# Reading a minibinder interface on HMG-CoA reductase

The surface covered by the binder ran from the target's N-terminal tail across a helix bearing hydrophobic side chains and an arginine, and on to neighbouring loops with exposed backbone. The target was hydroxymethylglutaryl-CoA reductase from Chloroflexota, possibly a single domain of it, and the binder was a helical miniprotein of 93 residues.

Target sequence: MKIPGFILKRLYVKSSLRRVPGGFQFQLRNSLGSGYAKRVLPLKIDAFTVLPGKTSFEVDGKSTNFEDVDESTPFTLGMNKTTTIRCEYNDLSSGLHTIEMSFEVAGLGILSFNFSDFIE

Starting binder sequence: MSKLELLVEAIREILGDDIDEEEEKNIEEYVREVLEEFKKNGISPASISEALRKLFFFDFEESIKEAGGDNDEFVKRRYKFTRALREFAALLQ

The predicted pose of the binder on its target:
Amino acid sequence: MKIPGFILKRLYVKSSLRRVPGGFQFQLRNSLGSGYAKRVLPLKIDAFTVLPGKTSFEVDGKSTNFEDVDESTPFTLGMNKTTTIRCEYNDLSSGLHTIEMSFEVAGLGILSFNFSDFIE
Amino acid sequence: MSKLELLVEAIREILGDDIDEEEEKNIEEYVREVLEEFKKNGISPASISEALRKLFFFDFEESIKEAGGDNDEFVKRRYKFTRALREFAALLQ
């Protein structure tokens, strides 16, 4: 049975994609349920892959690089918490972009979703 | 209402507002995959749990703890969907 990525795209906070010093960021907010992933795959932007050491997630003031995610330091999505994904990638033009996020959940394999949004 | 439509409506209630045409198609595809899972592996607590996990990839017990009580909208939606899935499964038997 295929994992339904369309449910996962509801994690994306609409209009949260924006520029920050050194790159860009966007936000996820989890109202679907608590979970964790033992690995987060490199972020894709318009099919271009961003290095894991250049992407991080922050929740409750604690930041973790994608490359540091493992079984002992998982990527977690707490209920009703906002997670900020920050990416050190300066080549993003103004306009519409598609971002794909993928992560590995024990017992389910790799889950992926994408969203498209405008950045100034 | 067909058996497929019962489950489609339960998922629509979970997603809430602003469901677009692509999401409608994906909901229908998911429901058909649940039906195929039940046909292939039978209807059991295990296959119902598998269908739930595939839609809600989350640790259900942890989600309940973090939701702030039985009246949280997450808990209500989760129970509504679980009931709908079990009723759908019962109609197939």
């Amino acid at each position: 049975m295929k994992i339904p990525g369309f449910i996962l795209k509801r994690l994306y906070v609409k209009s949260s994609l924006r520029r920050v010093p050194g790159g860009f960021q966007f936000q996820l907010r989890n109202s679907l349920g608590s979970g964790y992933a033992k690995r987060v795959l490199p972020l894709k932007i318009d099919a271009f892959t961003v290095l894991p050491g250049k992407t991080s997630f922050e929740v409750d003031g604690k930041s973790t690089n994608f490359e540091d995610v493992d079984e002992s330091t998982p990527f977690t999505l707490g209920m009703n918490k906002t997670t900020t994904i920050r990416c050190e990638y300066n080549d993003l033009s103004s306009g519409l972009h598609t971002i794909e996020m993928s992560f590995e959940v024990a017992g389910l394999g790799i889950l992926s979703f994408n969203f498209s949004d405008f950045i100034e | 209402m067909s058996k497929l439509e019962l489950l489609v409506e339960a998922i629509r209630e979970i997603l809430g507002d602003d469901i677009d045409e692509e999401e409608e198609k994906n909901i229908e595809e998911y429901v058909r995959e649940v039906l195929e899972e039940f046909k292939k592996n039978g209807i059991s607590p295990a296959s119902i749990s598998e269908a739930l996990r595939k839609l809600f990839f989350f640790d259900f017990e942890e989600s309940i703890k973090e939701a702030g009580g039985d009246n949280d909208e997450f808990v209500k939606r989760r129970y509504k969907f679980t009931r709908a899935l079990r009723e759908f499964a019962a109609l197939l038997q």

All structures and changes in binding described here were predicted by computer, and none was measured at the bench. Each mutant carried replacements in the binder and was compared with the running best, initially the starting design.

## 1. Positions 22 and 58

The first mutant changed E to R at position 22 and F to I at position 58. E22, in helix 2, had no lasting contact with the target, while the loop residue F58 lay against target L32, G33 and S34.

The modelled interaction got weaker. The binder could not be placed reliably, so there were no new contacts to show which replacement was responsible.

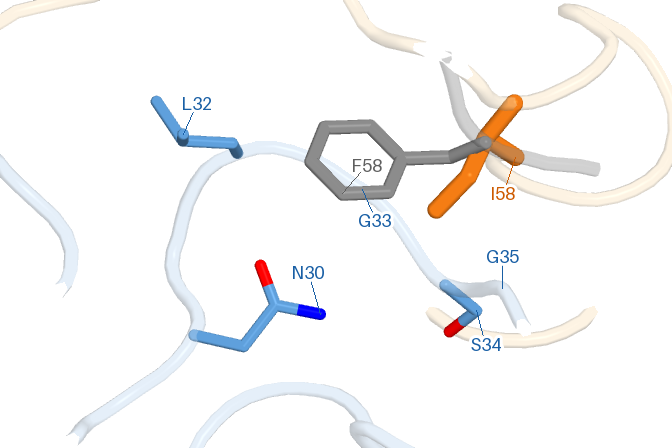
F to I at position 58 is shown near target L32, G33 and S34, with the old side chain gray, the new one orange and target residues blue. Throughout, dashed lines are the polar contacts of just the one model drawn; only those that persist from model to model count as bonds in the text.

## 2. Positions 11 and 66

Next came I to L at position 11 and E to M at position 66. I11, in helix 1, only grazed target I7. E66, in helix 4, hydrogen-bonded to target S34 and the backbone of target M79, and rested against target G78 and M79.

This pair weakened the modelled interaction and left the binding geometry uncertain. Methionine cannot reproduce a carboxylate's hydrogen bonds, which may explain the loss.

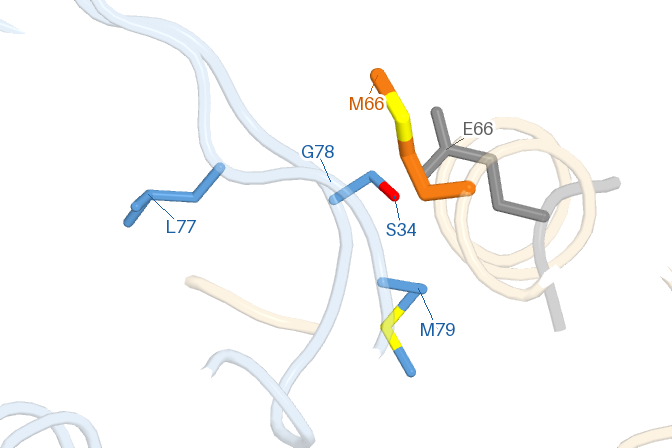
E to M at position 66 is overlaid on the earlier pose, beside target S34, G78 and M79.

## 3. Positions 23 and 66

This mutant combined E to Q at position 23 with E to F at position 66. E23, in helix 2, formed a salt bridge with target R10, and E66 hydrogen-bonded to target S34 and M79.

The modelled interaction came out weaker, with no dependable placement. Glutamine lacks the charge for a salt bridge and phenylalanine has no polar group, so either could have contributed.

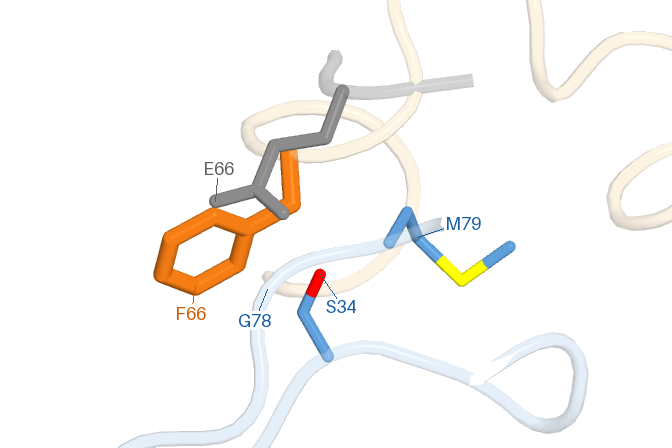
E to F at position 66 is laid onto the earlier pose, near target S34, G78 and M79.

## 4. Positions 23 and 62

Two charges were reversed: E to R at position 23 and E to K at position 62. E23 paired with target R10, and E62, in helix 4, touched target S34.

A weaker modelled interaction followed, and the new contacts could not be established. Repulsion between binder R23 and target R10 was a plausible cause.

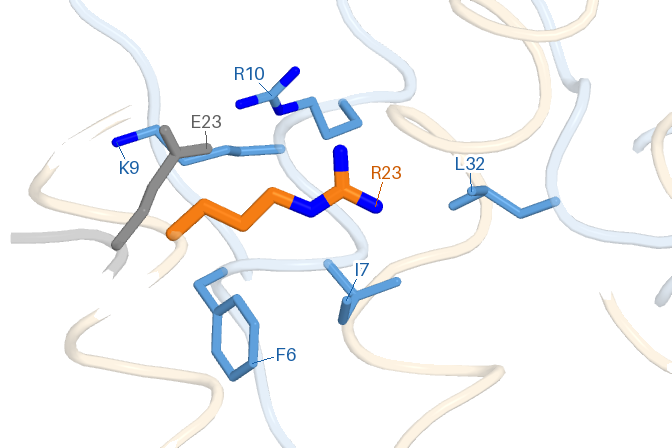
E to R at position 23 is superimposed on the earlier pose, with target F6, K9 and R10.

## 5. Positions 29 and 58

The replacements were E to K at position 29 and F to K at position 58. E29, in helix 2, had no regular target partner, whereas F58 covered target L32, G33 and S34.

The modelled interaction weakened, and no trustworthy arrangement emerged. A flexible, charged lysine may have suited this uncharged patch poorly, although its effect was not isolated.

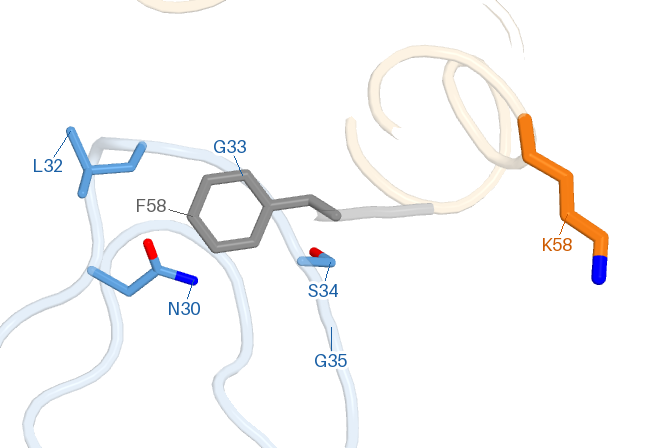
F to K at position 58 is overlaid on the earlier pose, beside target L32, G33 and S34.

## 6. Positions 58 and 59

Adjacent loop residues changed together: F to P at position 58 and D to N at position 59. F58 lay along target L32 to S34, and D59 shared a backbone-to-backbone hydrogen bond with target S34.

The modelled interaction got much stronger, and this mutant became the running best, with both replacements carried forward. Yet P58 made no persistent contact, and N59 only brushed target S34. Elsewhere, binder Y30 gained a hydrogen bond to the backbone of target K2, while binder L52 and L55 met target M1 and K2, respectively. Binder K54 lost its packing with target M1, as did binder F57 with target V105. Proline restricts the backbone, so a reshaped loop may have reseated the binder, but removing the charge at position 59 could also have mattered.

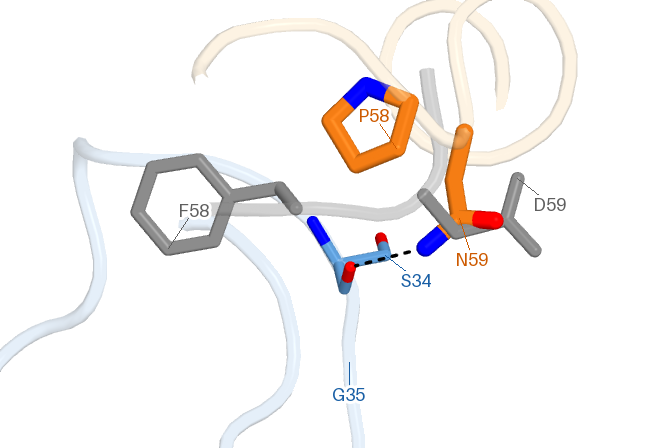
F to P at position 58 and D to N at position 59 appear near target S34 and G35, with the old binder laid onto the new pose.

## 7. Positions 37 and 74

This mutant carried E to D at position 37 and F to A at position 74. E37, in helix 2, made no consistent contact. F74, in helix 5, touched target S31, L32, G33 and M79.

The modelled interaction was essentially unchanged, and the running best stayed. D37 remained out of contact, A74 kept only target S31, and the backbone of binder D18 gained a hydrogen bond to target R10. The ring at position 74 thus appeared dispensable despite its broad contact.

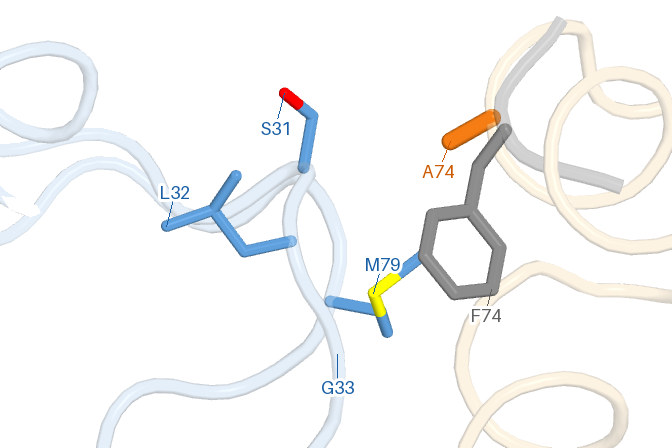
F to A at position 74 is shown with target S31, L32, G33 and M79.

## 8. Positions 30 and 62

Here Y to E at position 30 accompanied E to Q at position 62. Y30, in helix 2, sat against target P4 and F6 and hydrogen-bonded to the backbone of target K2. E62 no longer had a stable contact.

The modelled interaction became much weaker, and the binder's position was unresolved. Putting a charge where an aromatic ring had met hydrophobic residues was the likelier cause.

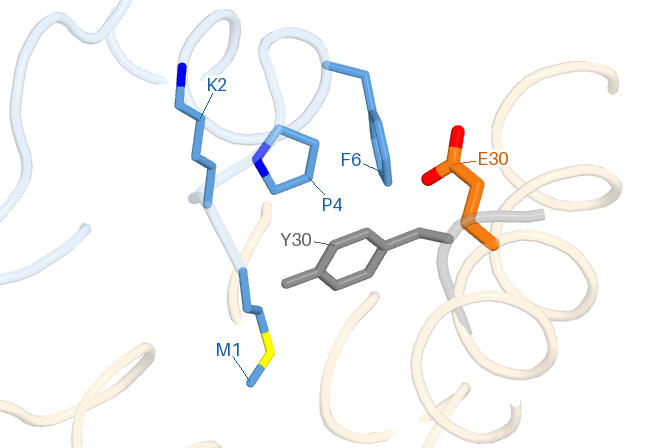
Y to E at position 30 is laid onto the earlier pose, near target K2, P4 and F6.

## 9. Positions 30 and 66

The next pair was Y to R at position 30 and E to G at position 66. Y30 contacted target K2, P4 and F6, while E66 hydrogen-bonded to target S34 and touched target M79.

Together they greatly weakened the modelled interaction, leaving no reliable complex to inspect. Arginine probably substituted poorly for the ring, and glycine both removed a side chain and may have loosened helix 4.

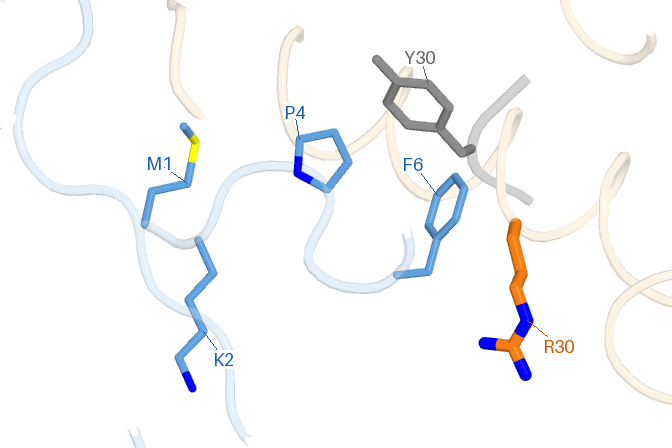
Y to R at position 30 is shown beside target K2, P4 and F6.

## 10. Positions 15 and 17

This mutant changed L to A at position 15 and D to T at position 17. L15, in helix 1, nestled against target F6, I7 and R10. Its backbone and that of the loop residue D17 hydrogen-bonded to target R10.

The result was a far weaker modelled interaction. A15 only skimmed its former partners, T17 lost steady contact, and the salt bridge from binder E23 to target R10 disappeared. New contacts from binder I14, F56 and S63 to target I7, P4 and M79, respectively, did not compensate. The smaller side chain, the altered loop or both probably disrupted the site holding target R10.

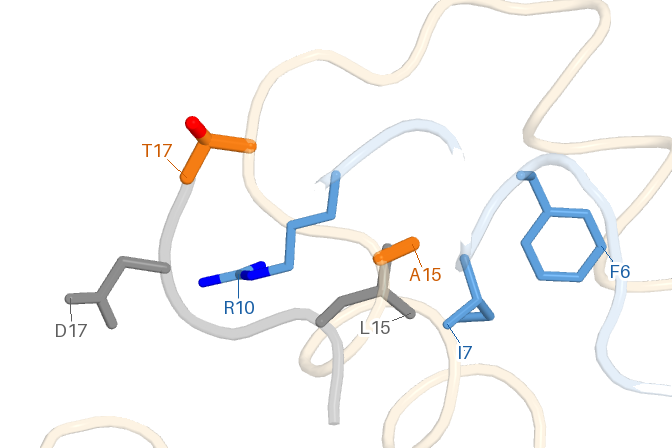
L to A at position 15 and D to T at position 17 appear with target F6, I7 and R10.

## 11. Positions 26 and 74

N to V at position 26 was paired with F to A at position 74. N26, in helix 2, leaned on target F6, and F74 spanned target S31 to G33 and M79.

The modelled interaction weakened sharply, without a settled binding mode. Since A74 had been tolerated in mutant 7, suspicion fell on V26, whose branching near the backbone may have suited the helix or the space beside target F6 poorly.

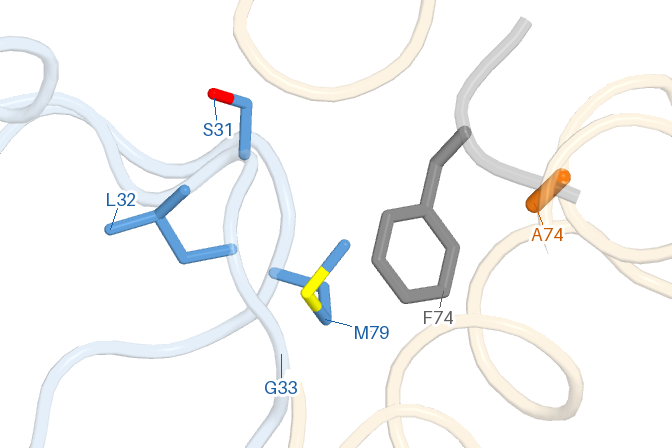
F to A at position 74 is overlaid on the earlier pose, near target S31, L32, G33 and M79.

## 12. Positions 56 and 62

The replacements were F to Y at position 56 and E to M at position 62. The loop residue F56 touched target I3 and I7, while E62 had no regular partner.

The modelled interaction got much weaker, and the contacts became uncertain. Burying a hydroxyl against isoleucines may have been costly, though a contribution from M62 could not be excluded.

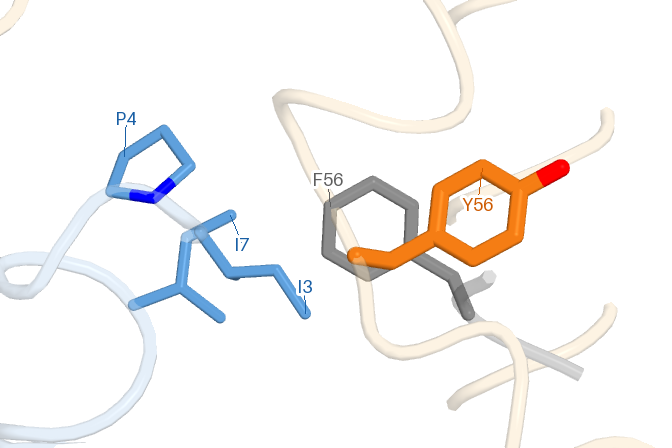
F to Y at position 56 is shown with target I3, P4 and I7.

## 13. Positions 23 and 27

Helix 2 received E to W at position 23 and I to M at position 27. E23 formed the salt bridge with target R10, and I27 adjoined target F6.

This made the modelled interaction far weaker, with no credible placement. Every mutant that replaced E23 had lost ground, suggesting that the salt bridge mattered, although each carried a second replacement.

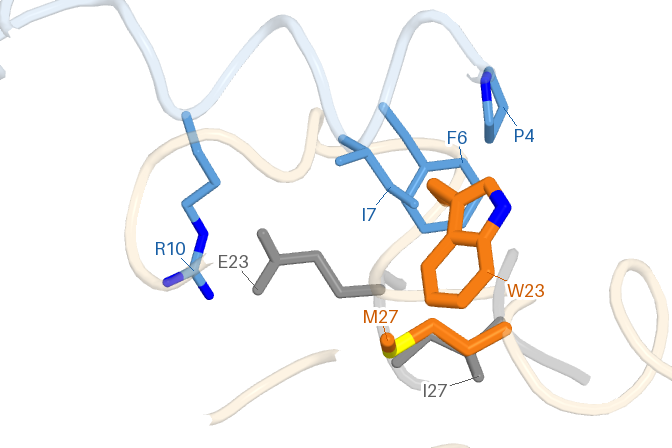
E to W at position 23 and I to M at position 27 are overlaid on the earlier pose, near target F6 and R10.

## 14. Positions 27 and 74

This mutant joined I to T at position 27 with F to Y at position 74. I27 touched target F6, and F74 touched target S31 to G33 and M79.

The modelled interaction held about level, so neither replacement was kept. T27 still reached target F6, and Y74 retained all those partners except target S31. Both sites apparently had room for a hydroxyl.

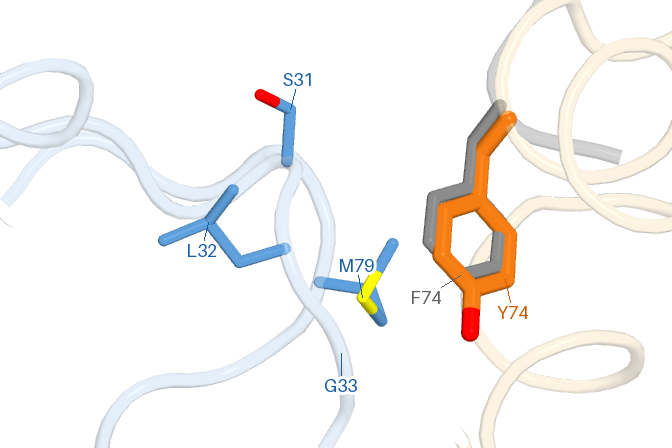
F to Y at position 74 appears beside target S31, L32, G33 and M79.

## 15. Positions 15 and 26

L to D at position 15 came with N to I at position 26. L15 lay against target F6, I7 and R10, and N26 also met target F6.

A much weaker modelled interaction resulted, and the binder had no well-defined position. Despite the nearby target arginine, aspartate was probably a poor match for this largely hydrophobic patch. Isoleucine also shared the branching of the valine tried at position 26.

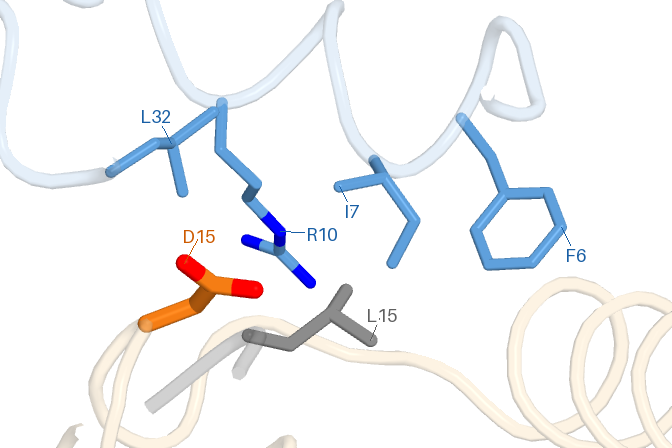
L to D at position 15 is shown near target F6, I7 and R10.

## 16. Positions 17 and 51

The changes were D to N at position 17 and A to I at position 51. The D17 backbone hydrogen-bonded to target R10, and A51, in helix 3, grazed target M1.

Little changed in the strength of the modelled interaction, and the running best stood. N17 preserved the backbone bond, which evidently needed no side-chain charge, and I51 remained marginal to target M1. Binder Y30 lost its hydrogen bond to target K2, hinting that its ring mattered more than its hydroxyl.

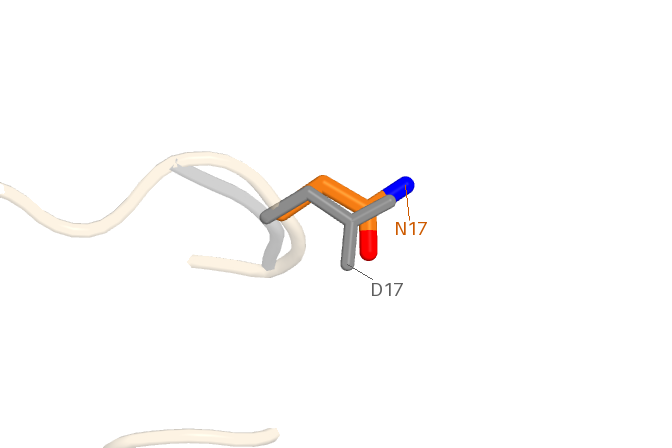
D to N at position 17 is shown with no target residue close enough to be drawn.

## 17. Positions 62 and 66

Helix 4 received E to R at position 62 and E to D at position 66. E62 lacked a lasting contact, while E66 hydrogen-bonded to target S34 and touched target M79.

The modelled interaction got stronger, making this the running best. R62 lightly touched target S34, while D66 kept the hydrogen bond and met both target G78 and M79. Binder I14, F56 and P58 gained contacts with target I7, P4 and G33, respectively. Binder F74 lost target S31, and binder R78 lost a hydrogen bond to the backbone of target L32. The shorter acid may have allowed a closer fit, but neither replacement was tested alone.

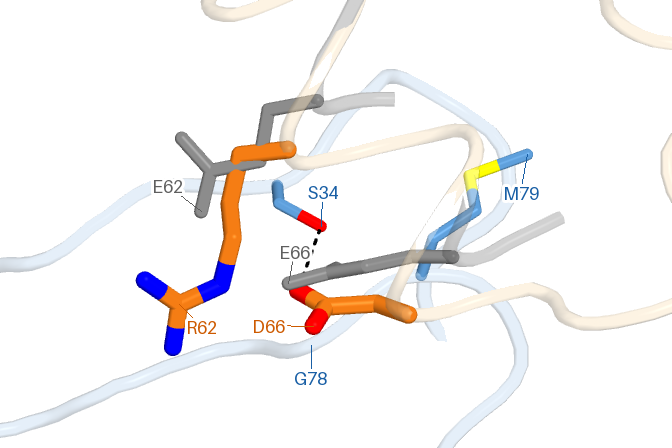
E to D at position 66 and E to R at position 62 appear with target S34, G78 and M79.

## 18. Positions 19 and 52

This mutant changed I to Y at position 19 and L to I at position 52. The loop residue I19 just reached target R10, and L52, in helix 3, rested against target M1.

The modelled interaction became far weaker, and the running best was retained. No dependable contacts were available to explain this. Tyrosine may have crowded the loop around target R10, or isoleucine may have fitted target M1 less well.

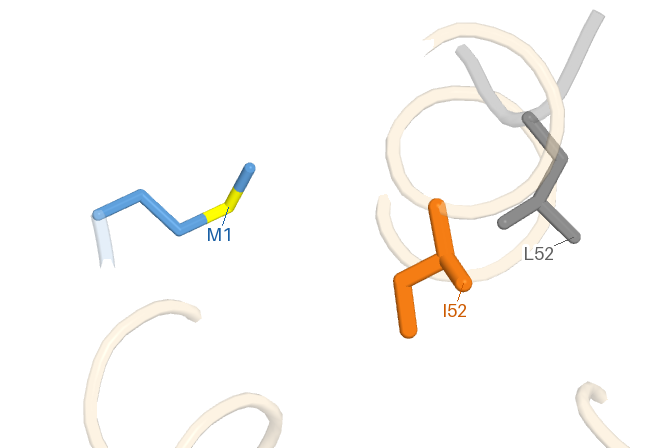
L to I at position 52 is shown beside target M1.

## What the predictions favored

The best design overall was mutant 17, whose modelled interaction was much stronger than that of the start. It carried F to P at position 58, D to N at position 59, E to R at position 62 and E to D at position 66.

Final binder sequence: MSKLELLVEAIREILGDDIDEEEEKNIEEYVREVLEEFKKNGISPASISEALRKLFFPNFERSIKDAGGDNDEFVKRRYKFTRALREFAALLQ

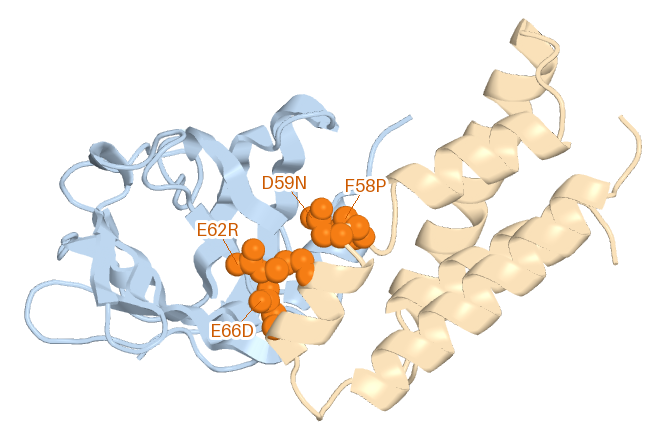
The whole final complex is shown with the target pale blue, the binder pale orange and side chains that differ from the start as orange spheres.

The predictions favored a largely hydrophobic cover for the target's N-terminal region. Binder V34, F38, L52 and L55 surrounded target M1, while binder I14, L15, Y30 and F56 covered target I3, P4, F6 and I7. Binder N26 and I27 also flanked target F6. Target R10 was held by an acid at binder position 23 and by the backbone at positions 15, 17 and 18.

Around target S34 and M79, the predictions favored binder P58 with N59, and R62 with the short acid D66, each supported only as a pair. Binder position 74 tolerated alanine or tyrosine, and position 27 tolerated threonine.

Although paired replacements left individual causes uncertain, the predictions argued against losing the binder's acids at 23 and 66, shrinking or charging L15, charging position 30, adding a hydroxyl at 56, or placing valine or isoleucine at 26.